User: The target is an HPt domain-containing protein from Actinomycetes.

Target sequence: MTEQPVHDAVAALWERFRPLVSSRIETLERFAEGDPRLGAGEAARAAHNLAGALGSYGRHDGSRTARRIEQALRADTPLPEAWLRNEVARLRAEVQ

Starting antibody Fv, numbered sequentially along each chain: VH: QVQLVQSGAEVKKPGSSVKVSCKASGYTFSSAAVHWVRQAPGQGLEWIGYIFLFFGMTEYNQKFKDKATITADESTNTAYMELSSLRSEDTAVYYCARLRKYIDYWGQGTLVTVSS VL: DIQMTQSPSTLSASVGDRVTITCSASSSVDNVHWYQQKPGKAPKLLIYTTSNLASGVPARFSGSGSGTEFTLTISSLQPDDFATYYCHQFNWDSSTFGQGTKVEVK

Predicted starting complex, target first:
């Protein structure tokens, strides 16, 4: 019966890293709103880091959403602004 | 290698409907839009709408919003366009086309003839 | 919604002529793409992203422009170039073709 201590440790790590996750989501939100100080490369790196971190902390829906955002930001395809805003909103909801 | 193969020509009576298919091959179907474009006899190209599965988007030219319905079946890599309440002025060649940033591949066209 | 107006609508030319077709947008667009169409056939991509030649397109074709004014140029018209040409713009809300320019034998 070692599952309880592992779940407690992951939950504790999640709470400690939640501010960083929130900050990276904020970076994506500001990019989606057209902040001229943020480039697509910087936004793509934030999405990449979010996908990895959320996966590591068991937030698999959020990790998948972050991967979709990263894929879209790195693709050689125009990015629909409304789609990006909706996906970033979904990401924020999924990390709660 | 990319191919878009459309269903065959149709002859229809006014008031009926038609569903044109566009089977895609040679790429990941969800990764590009499928555009629908019509060309009436002797006329130019007119955009109807598109479906882009990756983004979950289906958009229409306002002129066709109540006329055309665009769908897709990802399991068969096939896009569809259904036209309802056909009239003689709907007689045209209907093309499907792939768009990533620009239209790079076209289907062969499907002639839809609406006559009494 | 963005209107694309081509000029001229019809152009009579001879083999060897320099041909220029203009596409004017009703508001600024990022890029224009050009298509060639021959009777009974689907359109074919000629120029993408304003100035890039599509694969297999001869070097006598070129494109330029920005903002609201774009051009397609054929430096020395060949028999294979008699066709109708369309400009096209796409943003996520609209996909607009010009009305077409028919290049025909003088």
């Amino acid at each position: 019966m070692t599952e309880q201590p592992v779940h407690d440790a992951v939950a504790a790590l999640w709470e400690r890293f939640r501010p960083l996750v929130s900050s990276r989501i904020e970076t994506l939100e500001r990019f989606a709103e057209g902040d001229p100080r943020l480039g697509a490369g910087e936004a793509a790196r934030a999405a990449h880091n979010l996908a990895g971190a959320l996966g590591s902390y068991g937030r698999h829906d959020g990790s998948r959403t972050a991967r979709r955002i990263e894929q879209a930001l790195r693709a050689d395809t125009p990015l629909p602004e409304a789609w990006l805003r909706n996906e970033v909103a979904r990401l924020r909801a999924e990390v709660q | 290698q990319v191919q878009l193969v459309q269903s065959g020509a149709e002859v229809k009576k006014p008031g009926s409907s038609v569903k044109v298919s566009c089977k895609a091959s040679g790429y990941t179907f969800s990764s590009a839009a499928v555009h629908w474009v019509r060309q009436a006899p002797g006329q130019g190209l007119e955009w109807i709408g598109y479906i882009f599965l990756f983004f979950g988007m289906t958009e229409y030219n306002q002129k066709f919003k109540d006329k055309a319905t665009i769908t897709a079946d990802e399991s068969t890599n096939t896009a569809y366009m259904e036209l309802s309440s056909l009239r003689s002025e709907d007689t045209a060649v209907y093309y499907c086309a792939r768009l990533r940033k620009y239209i790079d591949y076209w289907g062969q066209g499907t002639l839809v003839t609406v006559s009494s | 919604d963005i209107q694309m107006t081509q000029s001229p609508s019809t152009l009579s030319a001879s083999v060897g002529d320099r041909v220029t077709i203009t596409c004017s947008a009703s508001s600024s667009v990022d890029n224009v793409h050009w298509y060639q169409q021959k009777p009974g056939k689907a359109p074919k991509l000629l120029i993408y992203t304003t100035s890039n030649l599509a694969s297999g397109v001869p070097a006598r074709f070129s494109g330029s422009g920005s903002g609201t004014e774009f051009t397609l140029t054929i430096s020395s018209l060949q028999p294979d170039d008699f066709a109708t040409y369309y400009c096209h713009q796409f943003n996520w809300d609209s996909s607009t073709f010009g009305q077409g320019t028919k290049v025909e034998v003088k």

Every structure and binding outcome here is a prediction, with no affinity measurement behind it. What does VH F54G do?

Advisor: It gives a poorer predicted binder than the starting design, which remains the incumbent. The substitution strips an aromatic ring from CDR-H2 and allows a more flexible backbone. Neither design is placed reliably on the target, so contacts cannot explain the difference.

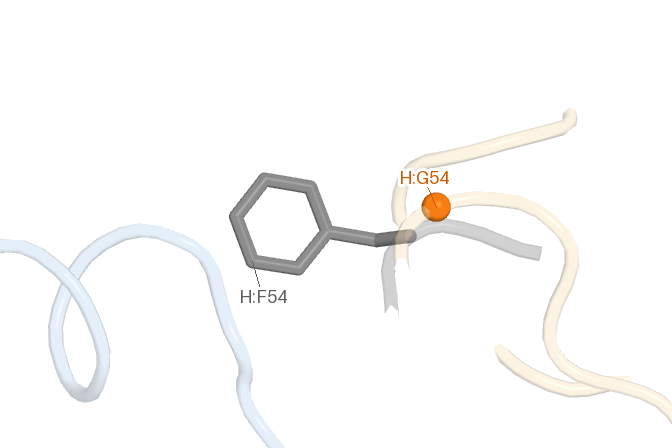
VH F54G with the old binder laid onto the new pose, the old side chain gray and the new one orange; target residues, blue in close-ups, are too distant to appear. These views use one predicted model apiece and draw its polar contacts as dashes; some don't hold up in repeat predictions, and the text doesn't count them.

User: What about VH R100Y?

Advisor: This mutant is also a poorer predicted binder, and it is dropped. It trades a positive charge in CDR-H3 for a neutral aromatic ring. With the binding mode uncertain before and after, no particular interaction can be blamed.

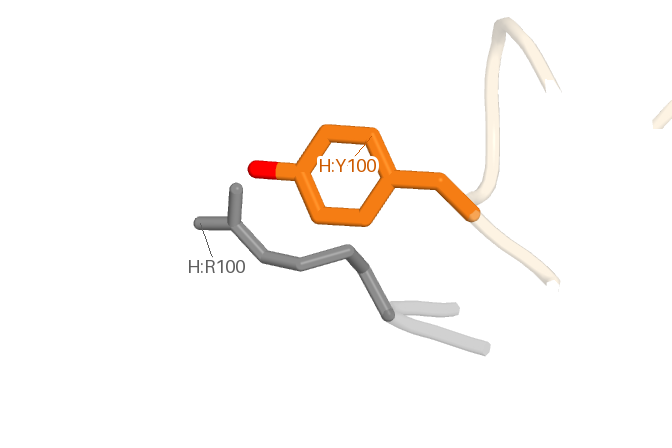
VH R100Y with the old binder laid onto the new pose and no target residue near enough to draw.

User: And VH S31L?

Advisor: The mutant is a better predicted binder and becomes the incumbent. The antibody now settles into a credible pose, with Leu31 in CDR-H1 just grazing target Thr77. So light a contact explains little, though the larger, nonpolar side chain may help the loop sit against the target.

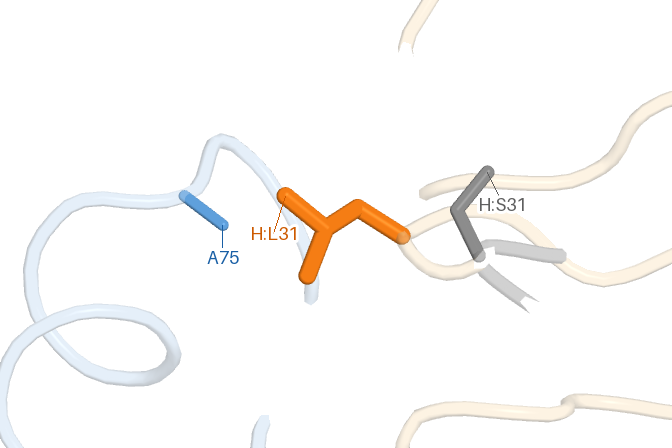
VH S31L beside target Ala75.

User: How does VH L31G compare?

Advisor: It is a far poorer predicted binder, so Leu31 stays. Where leucine brushes target Thr77, glycine offers no side chain, and the pose becomes uncertain. Lost bulk or a looser loop could be responsible.

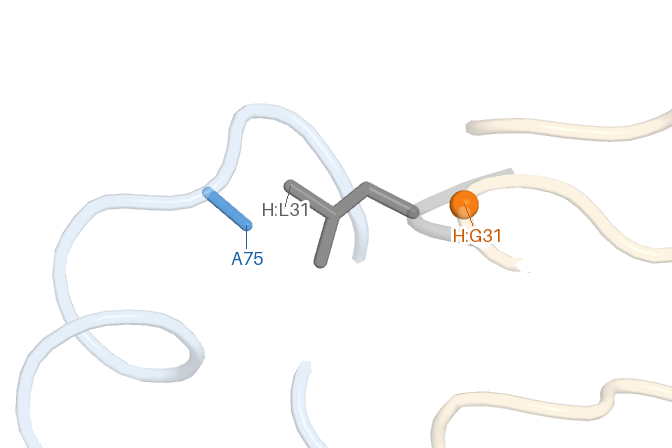
VH L31G beside target Ala75.

User: What happens with VH R100Q?

Advisor: The result is a much poorer predicted binder, and the incumbent stands. VH Arg100 rests against target Asp76 and hydrogen-bonds through its backbone to target Thr77, whereas the mutant has no dependable placement. Glutamine is long and polar but neutral, which suggests that positive charge matters beside the aspartate.

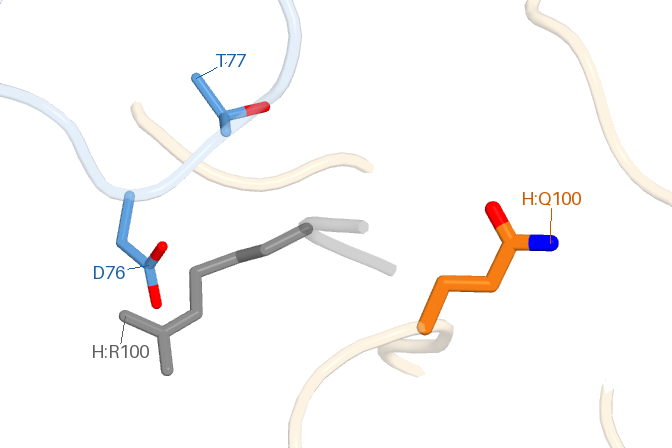
VH R100Q laid onto the earlier design's pose, with target Asp76 and Thr77.

User: What does VH F52R give?

Advisor: A far poorer predicted binder, which is discarded. Phe52 in CDR-H2 makes only glancing contact with target Thr77, yet arginine there leaves the complex unresolved. This position may tolerate a long, charged side chain badly.

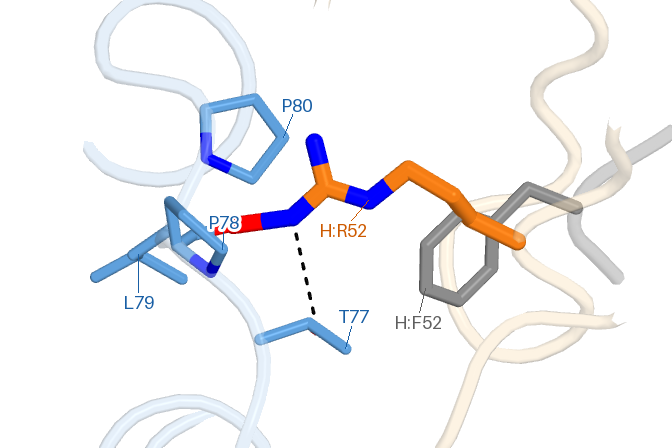
VH F52R with target Thr77, Pro78, Leu79 and Pro80.

User: And VH F52I?

Advisor: This one is a better predicted binder, and the incumbent now carries VH S31L+F52I. Isoleucine grazes target Thr77 just as phenylalanine does, but the contacts around it shift. The backbone of VH Leu31 gains a hydrogen bond to target Thr77, while VL Trp92 comes to lie against that threonine and hydrogen-bonds to the backbone of target Pro78. In exchange, target Thr77 loses its packing with VH Phe55 and VH Lys101 and its bond to the VH Arg100 backbone. A smaller side chain that is still hydrophobic plausibly lets the target loop seat differently.

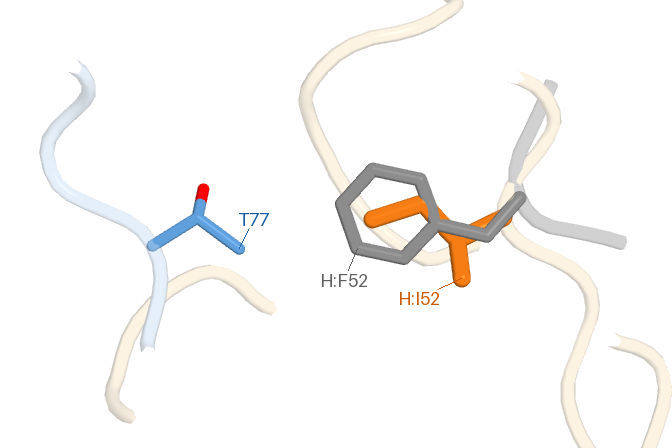
VH F52I beside target Thr77.

User: How does VH R100K fare?

Advisor: It is about as good a predicted binder as the incumbent, which keeps Arg100. Arginine at this stage both packs against target Asp76 and forms a salt bridge with it. Lysine retains the packing without the bridge, so a long, positive side chain near the aspartate may matter more than that exact pairing.

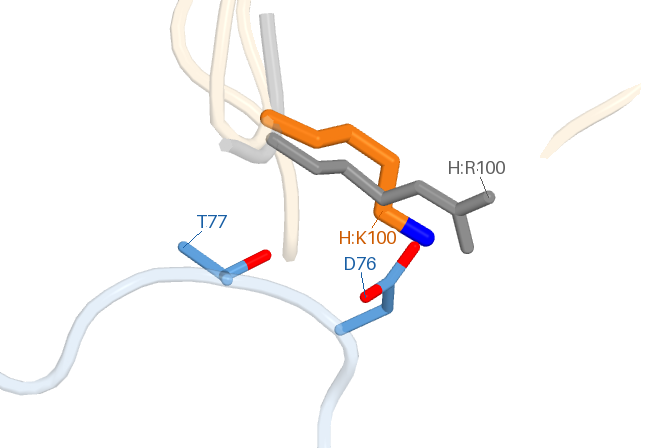
VH R100K with target Asp76 and Thr77.

User: What about VH R100S?

Advisor: Serine makes a far poorer predicted binder and is not kept. Arginine's packing and salt bridge with target Asp76 give way to an uncertain pose, probably because serine has neither the reach nor the charge.

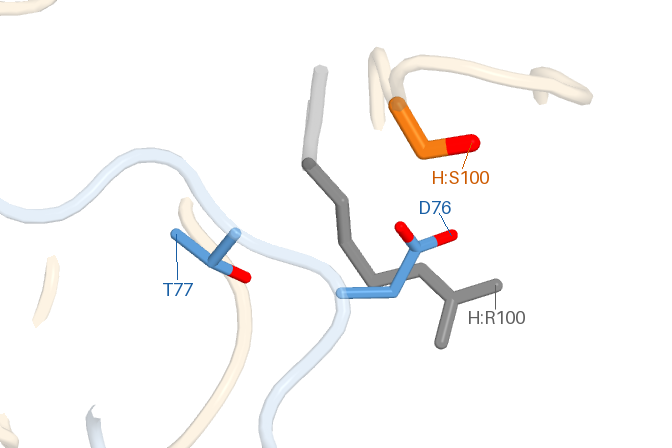
VH R100S laid onto the earlier design's pose, with target Asp76 and Thr77.

User: What comes of VH L31T?

Advisor: A much poorer predicted binder, so leucine remains. VH Leu31 bonds to target Thr77 through its backbone, which threonine could do in principle, yet the mutant finds no convincing position. A shorter, polar, beta-branched side chain may favor a different loop shape.

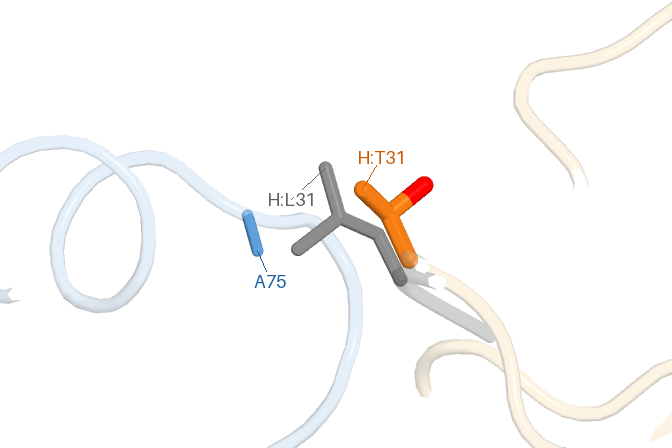
VH L31T beside target Ala75.

User: And VL W92V?

Advisor: The mutant is a far poorer predicted binder and is set aside. Trp92 in CDR-L3 lies across target Thr77, Pro78 and Pro80 and hydrogen-bonds to the Pro78 backbone. With valine, no reliable pose remains. Proline rings pack well against aromatic faces, and valine presumably offers too little surface, as well as no side-chain hydrogen-bond donor.

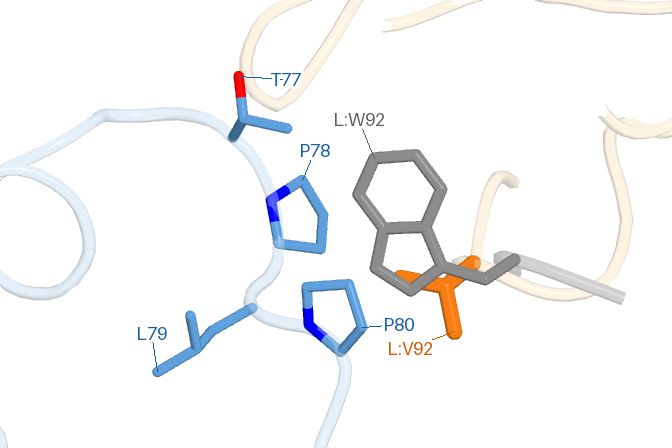
VL W92V with target Thr77, Pro78, Leu79 and Pro80.

User: What does VH R100Y do in the current incumbent?

Advisor: Here it yields a much poorer predicted binder, and Arg100 stays. The incumbent's packing and salt bridge at target Asp76 are replaced by an ill-defined complex. Tyrosine is large, so bulk alone seems unable to stand in for a flexible, positive side chain.

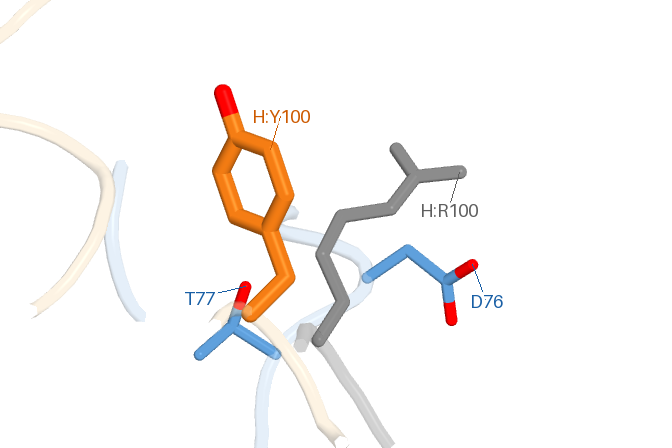
VH R100Y with target Asp76 and Thr77.

User: How about VH F55L?

Advisor: It is a far poorer predicted binder, leaving the incumbent unchanged. Phe55 in CDR-H2 nestles against a hydrophobic patch of target Leu79, Pro80 and Trp83, while the leucine mutant cannot be placed with confidence. Since leucine is hydrophobic too, the patch appears to favor the size or flat face of the ring.

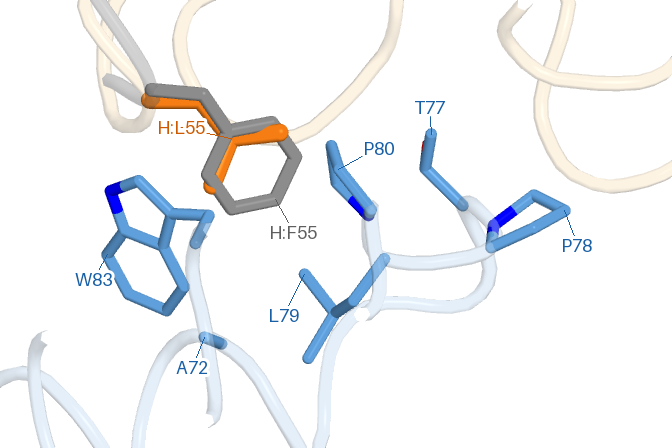
VH F55L with target Ala72, Thr77, Pro78, Leu79, Pro80 and Trp83.

User: What is the effect of VL W92Y?

Advisor: Tyrosine gives a much poorer predicted binder, so tryptophan is retained. The fit against target Thr77, Pro78 and Pro80, with its bond to the Pro78 backbone, gives way to a doubtful pose. Taken with valine, this suggests that the broad indole is needed and a smaller aromatic ring is not enough.

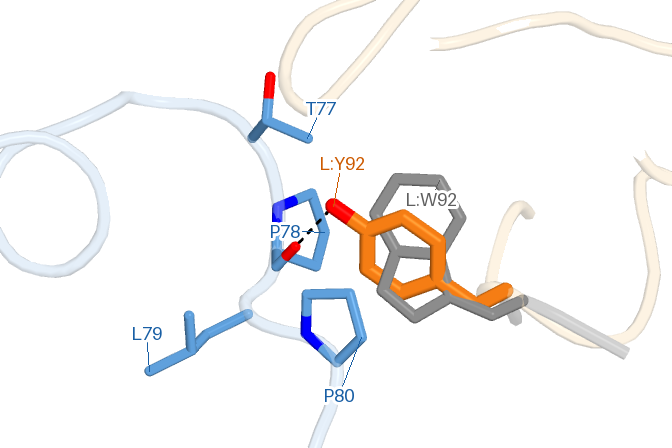
VL W92Y with target Thr77, Pro78, Leu79 and Pro80.

User: And VH L99M?

Advisor: This mutant is a better predicted binder, making VH S31L+F52I+L99M the incumbent. Neither leucine nor methionine at this CDR-H3 position touches the target consistently, and VL Trp92 loses its hydrogen bond to the backbone of target Pro78. The contacts therefore do not explain the gain, though flexible methionine might adjust packing within the antibody.

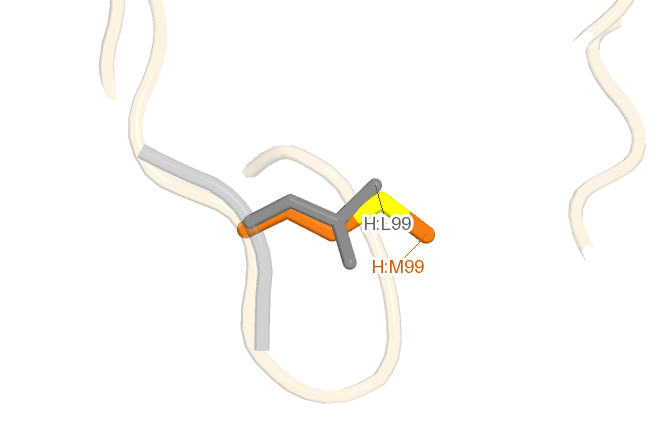
VH L99M, with no target residue near enough to draw.

User: What does VH L31D do?

Advisor: It produces a far poorer predicted binder and is not carried forward. Aspartate keeps leucine's backbone hydrogen bond to target Thr77, so that bond does not account for the difference. With serine, glycine and threonine also trailing leucine, the position seems to prefer a sizeable nonpolar side chain.

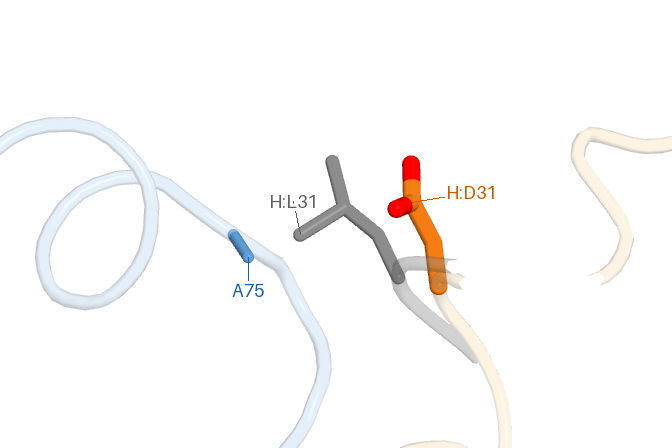
VH L31D beside target Ala75.

User: Which design is best overall?

Advisor: VH S31L+F52I+L99M, with VL unchanged. It is a far better predicted binder than the starting design, although confidence in its modelled interface is only moderate.

Its sequence: VH: QVQLVQSGAEVKKPGSSVKVSCKASGYTFSLAAVHWVRQAPGQGLEWIGYIILFFGMTEYNQKFKDKATITADESTNTAYMELSSLRSEDTAVYYCARMRKYIDYWGQGTLVTVSS VL: DIQMTQSPSTLSASVGDRVTITCSASSSVDNVHWYQQKPGKAPKLLIYTTSNLASGVPARFSGSGSGTEFTLTISSLQPDDFATYYCHQFNWDSSTFGQGTKVEVK

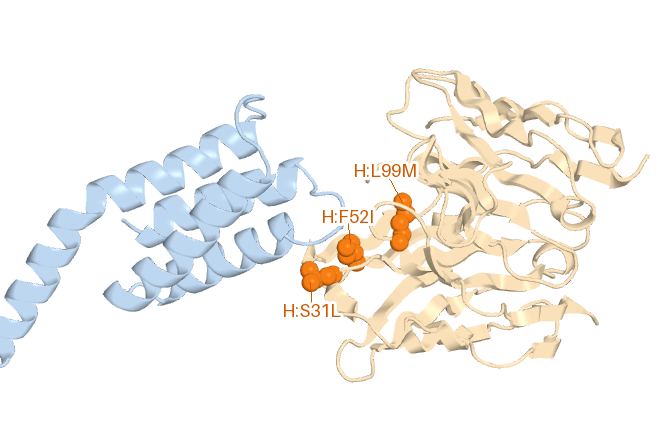
The whole final complex, with the target pale blue, the binder pale orange and the side chains that differ from the start as orange spheres.

User: What does this target want from a binder?

Advisor: The predictions favor positive charge and aromatic surfaces around the target loop from Asp76 to Pro80. VH Arg100 and Lys101 both pack against target Asp76 and form salt bridges with it, and Lys101 also meets target Pro78. Lysine serves about equally well at VH position 100.

VL Trp92 covers target Thr77, Pro78 and Pro80, while VH Phe55 sits against target Ala72, Leu79, Pro80 and Trp83. VH Phe54 lies on the target's helical residues Arg68, Gln71, Ala72 and Trp83, and VH Met57, which is never varied, touches target Pro80. In supporting roles, the predictions prefer nonpolar, nonaromatic side chains: VH Leu31, whose backbone bonds to target Thr77, and VH Ile52 and Met99, whose benefits appear indirect.

They argue against neutral replacements for VH Arg100, small or polar residues at VH position 31, and arginine at VH position 52. They also disfavor shrinking VH Phe54, VH Phe55 or VL Trp92, even by substitutions as conservative as VH F55L or VL W92Y.